# Designing a nanobody against 2-hydroxy-3-oxopropionate reductase

A phenylalanine on a β-strand, with methionines and other nonpolar side chains nearby, marks the site considered here on Escherichia coli 2-hydroxy-3-oxopropionate reductase. The binder is a 117-residue nanobody. All structures and binding outcomes are computer predictions rather than measurements.

Target sequence: MKLGFIGLGIMGTPMAINLARADHQLHVTTIGPVADELLSLGAVSVETARQVTDASDIIFIMVPDTPQVEDVLFGENGCTKASLKGKTIVDMSSISPIETKRFARQVNETGRRLSRCASLRR

Starting nanobody: QVQLVESGGGLVQSGDSLRLSCTASGRKSLYLIMGWYRQAPGKRRELVADINLLLGIKYADSVKGRFTISRDNTKDTVYLQMNSLKPEDTAVYYCNALVVQDDQDYWGKGTQVTVSS

The predicted pose of the binder on its target:
């Protein structure tokens, strides 16, 4: 399964490593360096969220706050600038349920029911 | 189609331990949340523990300190280590998983745990 991971901070890096260890093909992008362990597991570093999205079936977002999630989704090189058909976007960032629903509607308008923005609330 | 298969239930004495396992199989899927619920006779089904991809864990108050949940993403398997078992823990234990691709829950058939005095 081709996976994308956007945001490799303190929380995101261990999660990306766990996914790469589960034998998933992983494309990643982050500000700053990518951990050596992740690269040694075969993860591919790319420059933009669009590039991650183009290369992946499921895209995880793990960034600090609502403005960063919005930029990752809708910014100049954001996920919605790629083809979203058949793709799922999973927002793992700690943002409000209201903002999560708003972003999900905007993503779905660009890709119908082919993409999903989900939170880890339960 | 995703199937969840539980194992590890049984009859034990008070104070004993059991380890439950649940393996997800079928369509290639990613499991956002995996966890355990239980239902005792005459009671409603209740959450025991769950664990998400962020390694966030939630326990019912009644099992805190005695039960430990973990998951192995290479095997799509969730575990529940149940220590210091009490007769009050007697129930059918159900595996639950939230599949990213479907945005819906899947349930196992359940495994019986019986703790005698």
């Amino acid at each position: 399964m081709k996976l994308g991971f956007i945001g490799l901070g303190i929380m995101g890096t261990p999660m990306a490593i766990n996914l790469a260890r589960a034998d998933h093909q992983l494309h990643v992008t982050t500000i700053g360096p990518v951990a050596d362990e992740l690269l040694s597991l075969g993860a591919v570093s790319v420059e933009t969220a669009r590039q991650v999205t183009d290369a992946s079936d499921i895209i995880f977002i793990m960034v600090p706050d609502t403005p960063q999630v919005e930029d990752v989704l809708f910014g100049e090189n954001g996920c919605t600038k790629a083809s979203l058909k058949g793709k799922t976007i999973v927002d793992m960032s700690s943002i409000s349920p209201i903002e999560t629903k708003r972003f999900a509607r905007q993503v779905n308008e660009t890709g119908r029911r082919l993409s999903r923005c989900a939170s880890l609330r339960r | 189609q995703v199937q969840l298969v539980e194992s590890g239930g049984g009859l034990v004495q008070s104070g004993d331990s059991l380890r439950l396992s649940c393996t997800a199989s079928g369509r290639k899927s990613l499991y956002l949340i995996m966890g355990w619920y239980r239902q005792a006779p005459g009671k409603r089904r209740e959450l025991v523990a769950d664990i998400n991809l962020l390694l966030g864990i939630k326990y019912a108050d009644s099992v805190k300190g005695r039960f430990t949940i973990s998951r192995d993403n290479t095997k799509d398997t969730v575990y529940l280590q149940m220590n210091s078992l009490k007769p009050e823990d007697t129930a059918v234990y159900y595996c639950n998983a939230l599949v990213v691709q479907d945005d819906q829950d899947y349930w196992g058939k359940g495994t019986q745990v019986t703790v005698s005095s």

Numbering runs sequentially along each chain, not by an antibody scheme. That phenylalanine is the target's Phe60, initially contacted by the binder's Leu30 in CDR1 and Leu53 in CDR2, while CDR3 lies against target Ile58 and Arg116. Each round mutates the incumbent, the best design so far.

## Round 1: Leu53→Tyr

Leu53→Tyr in CDR2 is worth a look, because it is predicted to improve binding. The leucine rests on target Met15 and Phe60, whereas the tyrosine meets Leu19, Ala22 and His24 and hydrogen-bonds to the histidine.

Binder Leu54 gains target Leu19 and Phe60, plus a backbone hydrogen bond to Asn18. It leaves target Met62, and binder Leu32 and Asn52 leave target Leu120. The benefit may owe as much to this repositioning as to the tyrosine itself. The mutation is kept.

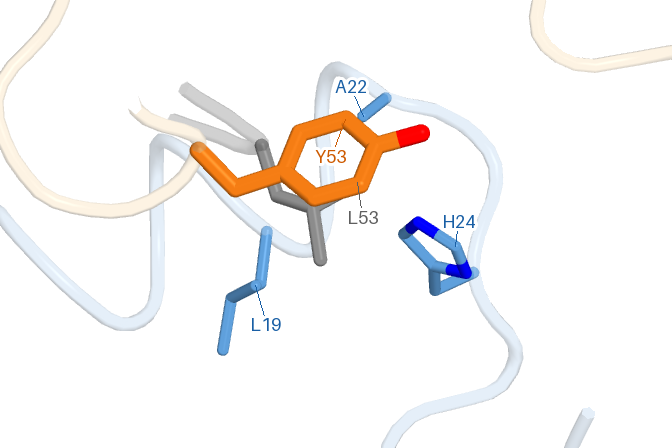
Leu53→Tyr near target Leu19, Ala22 and His24, with the old binder laid onto the new pose (old side chain gray, new one orange, target residues blue). Throughout, dashed lines are the polar contacts of just the one model drawn; only those that persist from model to model count as bonds in the text.

## Round 2: Ser29→Leu and Asp103→Gly

Relative to the incumbent, Ser29→Leu in CDR1 with Asp103→Gly in CDR3 seems to favor complex formation in the model. Either residue at 29 only grazes target Met1, and the glycine gives up the aspartate's faint contact with target Arg116. Binder Leu55 gains target Met15, while binder Gln101 loses target Ile58. These contacts do not clearly explain the gain, and neither mutation can be credited alone. Both carry forward.

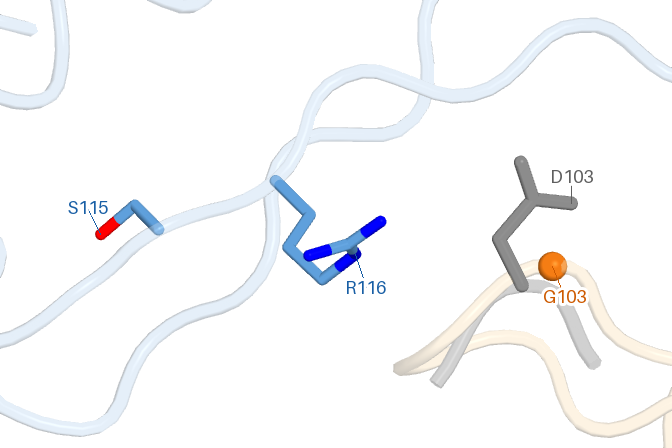
Asp103→Gly beside target Ser115 and Arg116.

## Round 3: Leu32→Phe

After Leu32→Phe in CDR1, the binder is expected to hold the target far more loosely than the incumbent does. In the incumbent's model the leucine is back against target Leu120. The ring instead reaches target Phe60 and Cys117, and binder Leu55 loses target Met15. The added bulk may disturb the neighboring CDR2 packing. Leu32 stays.

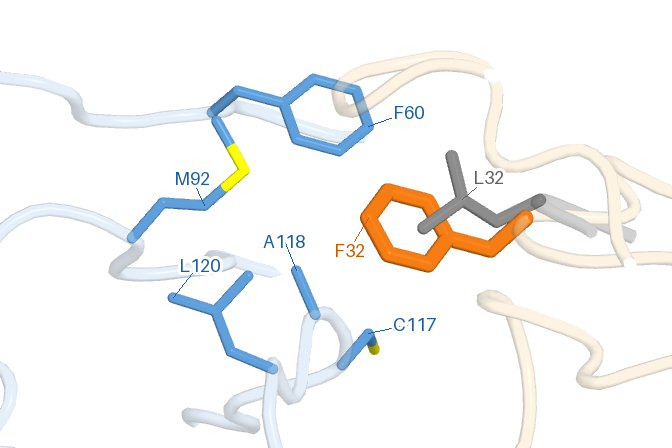
Leu32→Phe among target Phe60, Met92, Cys117 and Leu120.

## Round 4: Leu54→Phe

Leu54→Phe in CDR2 merits attention, because it greatly impairs predicted binding. The leucine fills a nonpolar pocket of target Met15, Leu19, Phe60 and Met92, and its backbone hydrogen-bonds to Asn18. Phenylalanine touches the same pocket residues but loses that bond.

Binder Tyr53 and Leu55 also part from target Ala22 and Met15, respectively, and new contacts by binder Leu30, Asn52 and Val100 do not compensate. The ring is probably too large to let the loop settle. It is discarded.

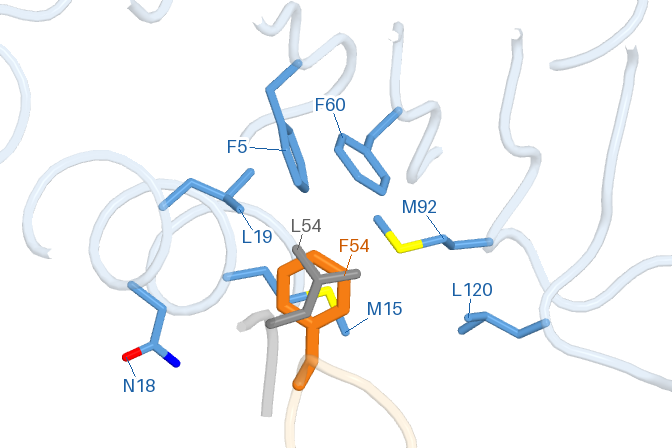
Leu54→Phe with target Met15, Asn18, Leu19, Phe60 and Met92.

## Round 5: Leu54→Ser

Compared with the incumbent, Leu54→Ser appears to strongly disfavor the modelled complex. The variant cannot be placed reliably on the target, so its contacts are unknown. A small polar side chain would presumably leave the leucine's pocket unfilled. The incumbent stands.

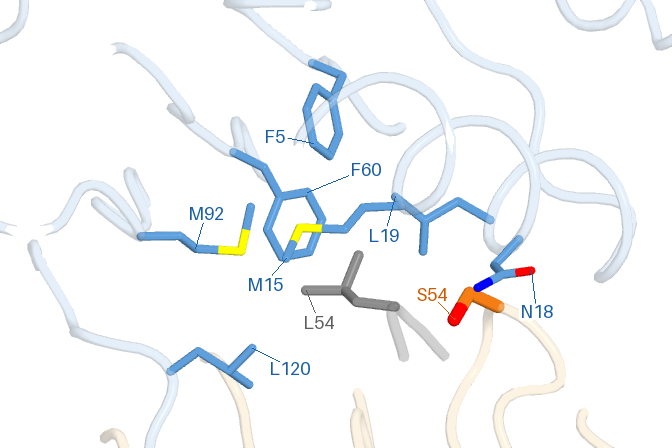
Leu54→Ser laid onto the earlier design's pose, near target Met15, Leu19, Phe60 and Met92.

## Round 6: Leu54→Val

With Leu54→Val, the predicted grip is looser than the incumbent's. Valine retains target Met15 and Met92 but loses Leu19, Phe60 and the backbone bond to Asn18. It costs less than serine, plausibly because it is still nonpolar, but it seems too short to span the pocket. Leucine remains.

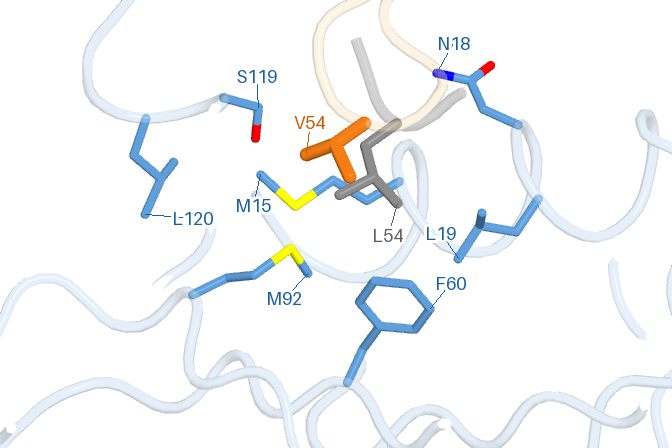
Leu54→Val with target Met15, Asn18, Leu19, Phe60 and Met92.

## Round 7: Leu54→Ile

Leu54→Ile is of interest because it sharply reduces computed binding. Isoleucine keeps target Met15, Met92 and the Asn18 bond, yet misses Leu19 and Phe60. It matches leucine in size but branches nearer the backbone, which suggests that shape matters. The contacts do not explain why it fares worse than valine. It is not adopted.

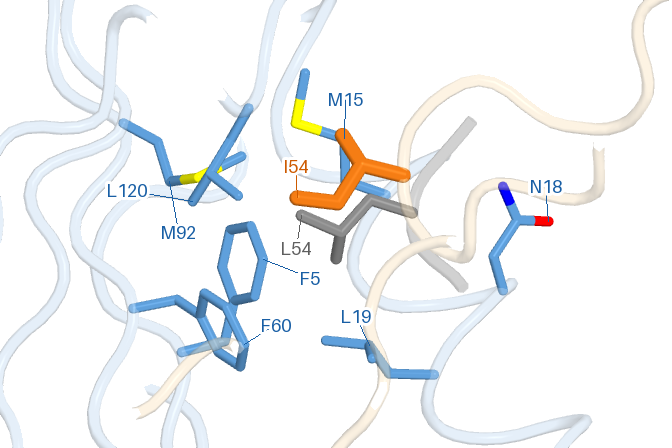
Leu54→Ile among target Phe5, Met15, Leu19, Phe60 and Met92.

## Round 8: Leu30→Phe

Against the incumbent, Leu30→Phe in CDR1 is predicted to favor complex formation. The ring preserves the leucine's contacts with target Ile58 and Phe60 and extends to Leu3 and His24. Binder Val100 gains target Val90, while binder Tyr53 loses target Leu19. This mostly nonpolar patch apparently has room for a broad aromatic side chain. Phe30 joins the incumbent.

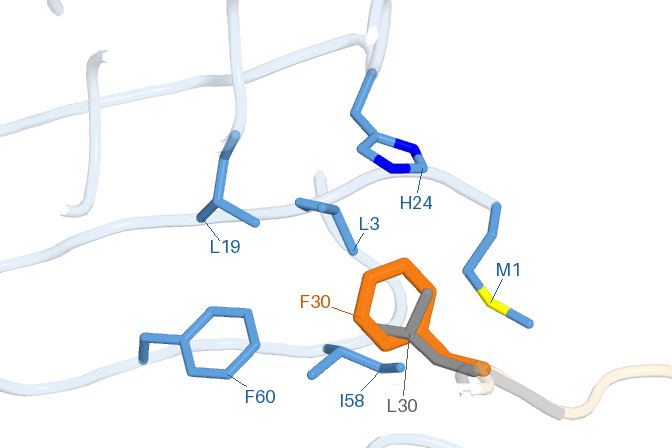
Leu30→Phe beside target Leu3, His24, Ile58 and Phe60.

## Round 9: Leu54→Gln and Leu98→Asp

After Leu54→Gln in CDR2 and Leu98→Asp in CDR3, the binder is predicted to hold on much more loosely. In the incumbent, Leu54 occupies its pocket and Leu98 only brushes target Ser119, Leu120 and Arg122. No dependable arrangement emerges for the variant. Burying a polar amide in the pocket could be costly, but the mutations' effects cannot be separated. Neither is kept.

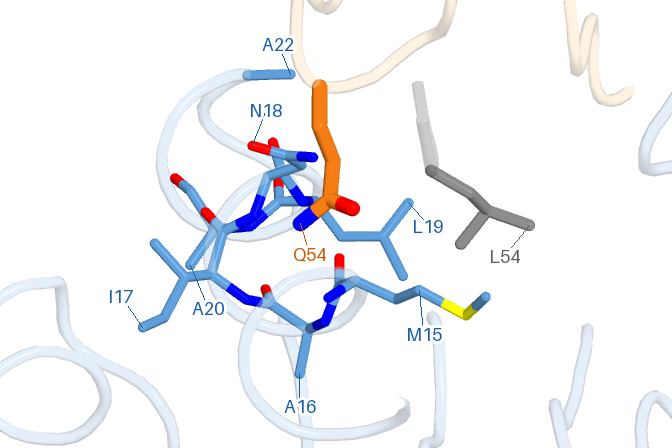
Leu54→Gln laid onto the earlier design's pose, near target Met15, Asn18, Leu19 and Ala22.

## Round 10: Gly56→Ser

Gly56→Ser in CDR2 deserves a look, because it severely impairs modelled binding. The glycine lies just within reach of target Asn18, and the serine makes no lasting contact. Binder Phe30 loses target His24, while binder Tyr53 regains target Leu19. Such small shifts hardly explain the drop, though the loop may need a backbone conformation that glycine adopts more easily. Gly56 stays.

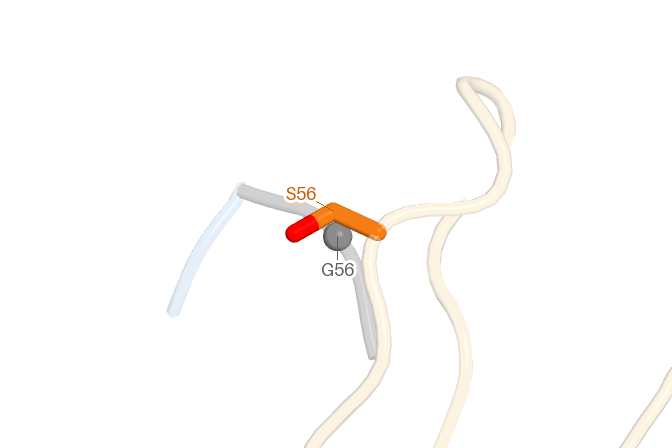
Gly56→Ser, with the old binder laid onto the new pose and no target residue close enough to draw.

## Round 11: Leu54→Ile

Relative to the incumbent, which now carries Phe30, Leu54→Ile seems to disfavor the predicted complex. The penalty is smaller than in round 7, and this time isoleucine retains target Met15, Leu19, Phe60, Met92 and the Asn18 bond. The contacts therefore do not account for the loss, although a poorer fit against the same neighbors could. Leucine is retained.

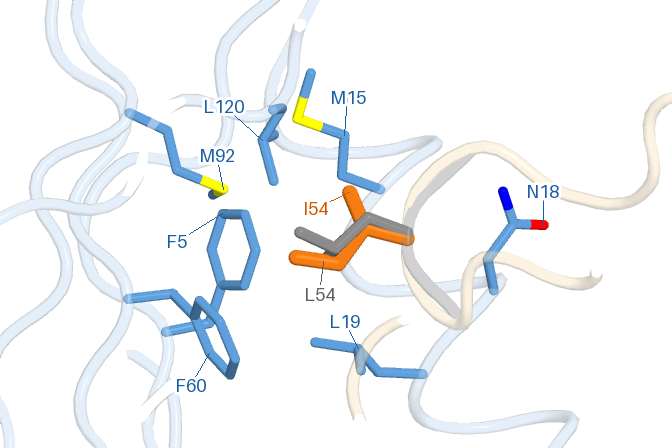
Leu54→Ile with target Met15, Asn18, Leu19, Phe60 and Met92.

## Round 12: Phe30→Tyr

After Phe30→Tyr, the binder is expected to hold on about as tightly as the incumbent does. Tyrosine keeps target Leu3, His24 and Ile58 and adds a hydrogen bond to His24, but loses Phe60. Binder Gln101 regains target Ile58. The new interactions may simply offset the lost aromatic packing. Phe30 stays.

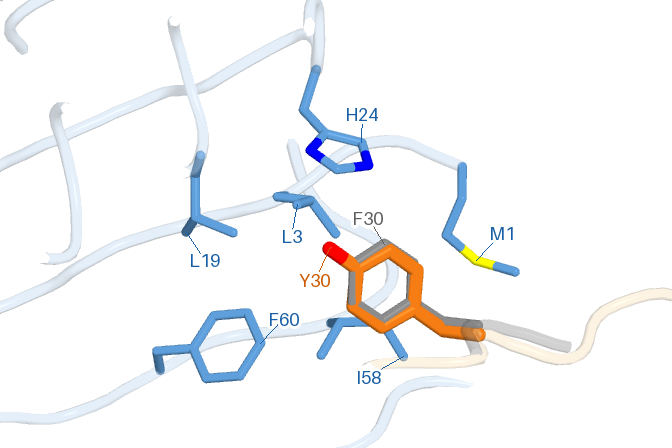
Phe30→Tyr beside target Leu3, His24, Ile58 and Phe60.

## Round 13: Leu29→Asn and Leu98→Asp

The pairing of Leu29→Asn in CDR1 and Leu98→Asp in CDR3 is notable because it greatly weakens predicted binding. The leucines touch the target only lightly, Leu29 at Met1 and Leu98 around Leu120, and neither replacement finds a stable partner. Binder Val100 loses target Val90, and binder Lys58 comes near the likewise positive target Arg122, although binder Gln101 gains target Ile58. Repulsion or altered loop shape may contribute, with neither mutation singled out. Both are dropped.

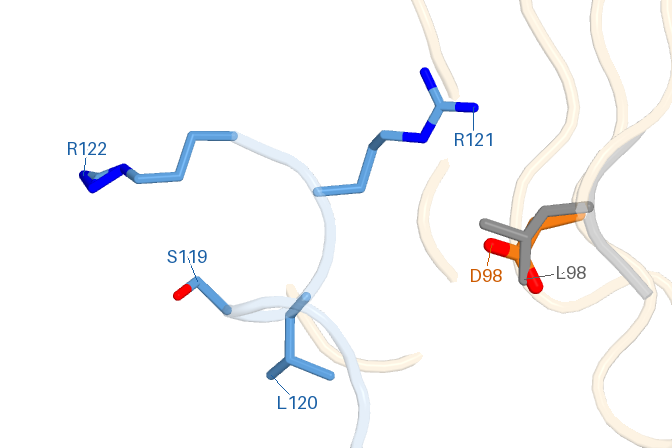
Leu98→Asp near target Ser119, Leu120, Arg121 and Arg122.

## Round 14: Tyr53→Leu

Compared with the incumbent, the reversion Tyr53→Leu seems to leave computed complex formation essentially unaffected. Tyrosine sits against target Ala22 and His24, whereas leucine merely skims Met15, Asn18, Leu19 and His24. Tyrosine's advantage in round 1 thus appears to depend on context, perhaps because binder Phe30 now also covers target His24. The incumbent keeps Tyr53.

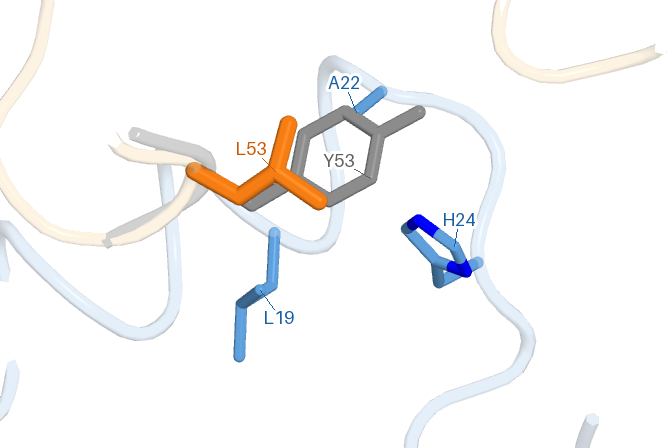
Tyr53→Leu near target Leu19, Ala22 and His24.

## Round 15: Gln101→Trp

With Gln101→Trp in CDR3, the modelled hold is far looser than the incumbent's. The glutamine's backbone hydrogen-bonds to target Arg113. Tryptophan leans on that arginine, and its backbone bonds to target Ser115 instead. Binder Tyr53 loses target His24 and binder Val100 loses target Val90, suggesting that the bulky ring shifts the nanobody along the strand. Gln101 remains.

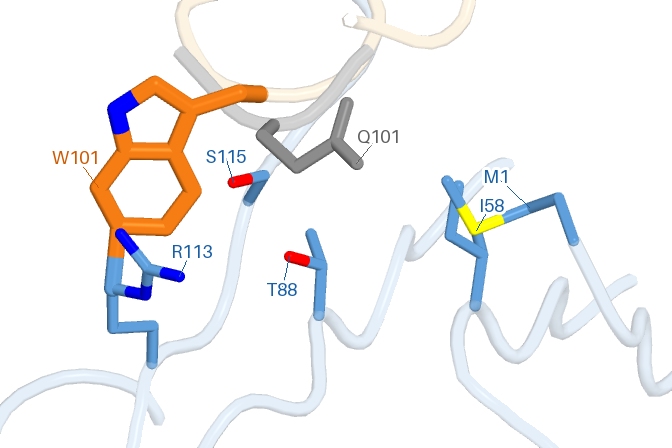
Gln101→Trp among target Ile58, Thr88, Arg113 and Ser115.

## Round 16: Leu54→Gln and Asn96→Gln

Leu54→Gln in CDR2 with Asn96→Gln in CDR3 is worth noting, because the pair is predicted to impair binding greatly. It replaces both the pocket-filling leucine and an asparagine that hydrogen-bonds to target Arg122. The variant's placement is too uncertain to assign contacts. That echoes the other variants with a polar residue at 54, though a cost at 96 cannot be excluded. Neither mutation carries forward.

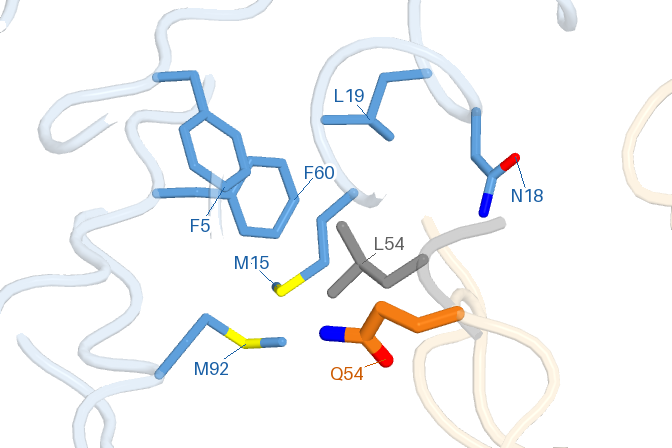
Leu54→Gln with target Met15, Asn18, Leu19, Phe60 and Met92.

## The resulting design

The best design comes from round 8 and carries Ser29→Leu, Leu30→Phe, Leu53→Tyr and Asp103→Gly. Its predicted binding is far better than the starting nanobody's, with moderate confidence in the modelled interface.

Final nanobody: QVQLVESGGGLVQSGDSLRLSCTASGRKLFYLIMGWYRQAPGKRRELVADINYLLGIKYADSVKGRFTISRDNTKDTVYLQMNSLKPEDTAVYYCNALVVQDGQDYWGKGTQVTVSS

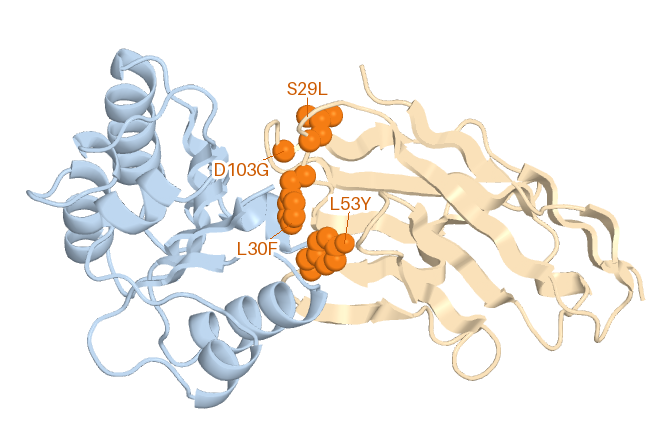
The whole final complex, with the target pale blue, the binder pale orange and side chains that differ from the start as orange spheres.

## What this target wants from a binder

The predictions favor well-fitted nonpolar side chains around target Phe60. Binder position 54 prefers leucine, lodged among target Met15, Leu19, Phe60 and Met92 with its backbone bonded to Asn18. Binder position 30 prefers an aromatic ring, phenylalanine or tyrosine, spanning target Leu3, His24 and Ile58. With Phe30 present, position 53 accepts tyrosine or leucine.

Around this core, binder Leu55 covers target Met15, binder Val100 meets target Ile58, Val90 and Leu120, and the backbone of binder Gln101 bonds to target Arg113. Target Arg122 receives packing from binder Ile33, a hydrogen bond from Asn96 and a salt bridge from Asp105, though no round tests these alone.

The predictions argue against shorter, β-branched, aromatic or polar replacements at binder position 54, and against phenylalanine at 32, serine at 56 and tryptophan at 101. Aspartate at 98 is also suspect, but appears only alongside other mutations.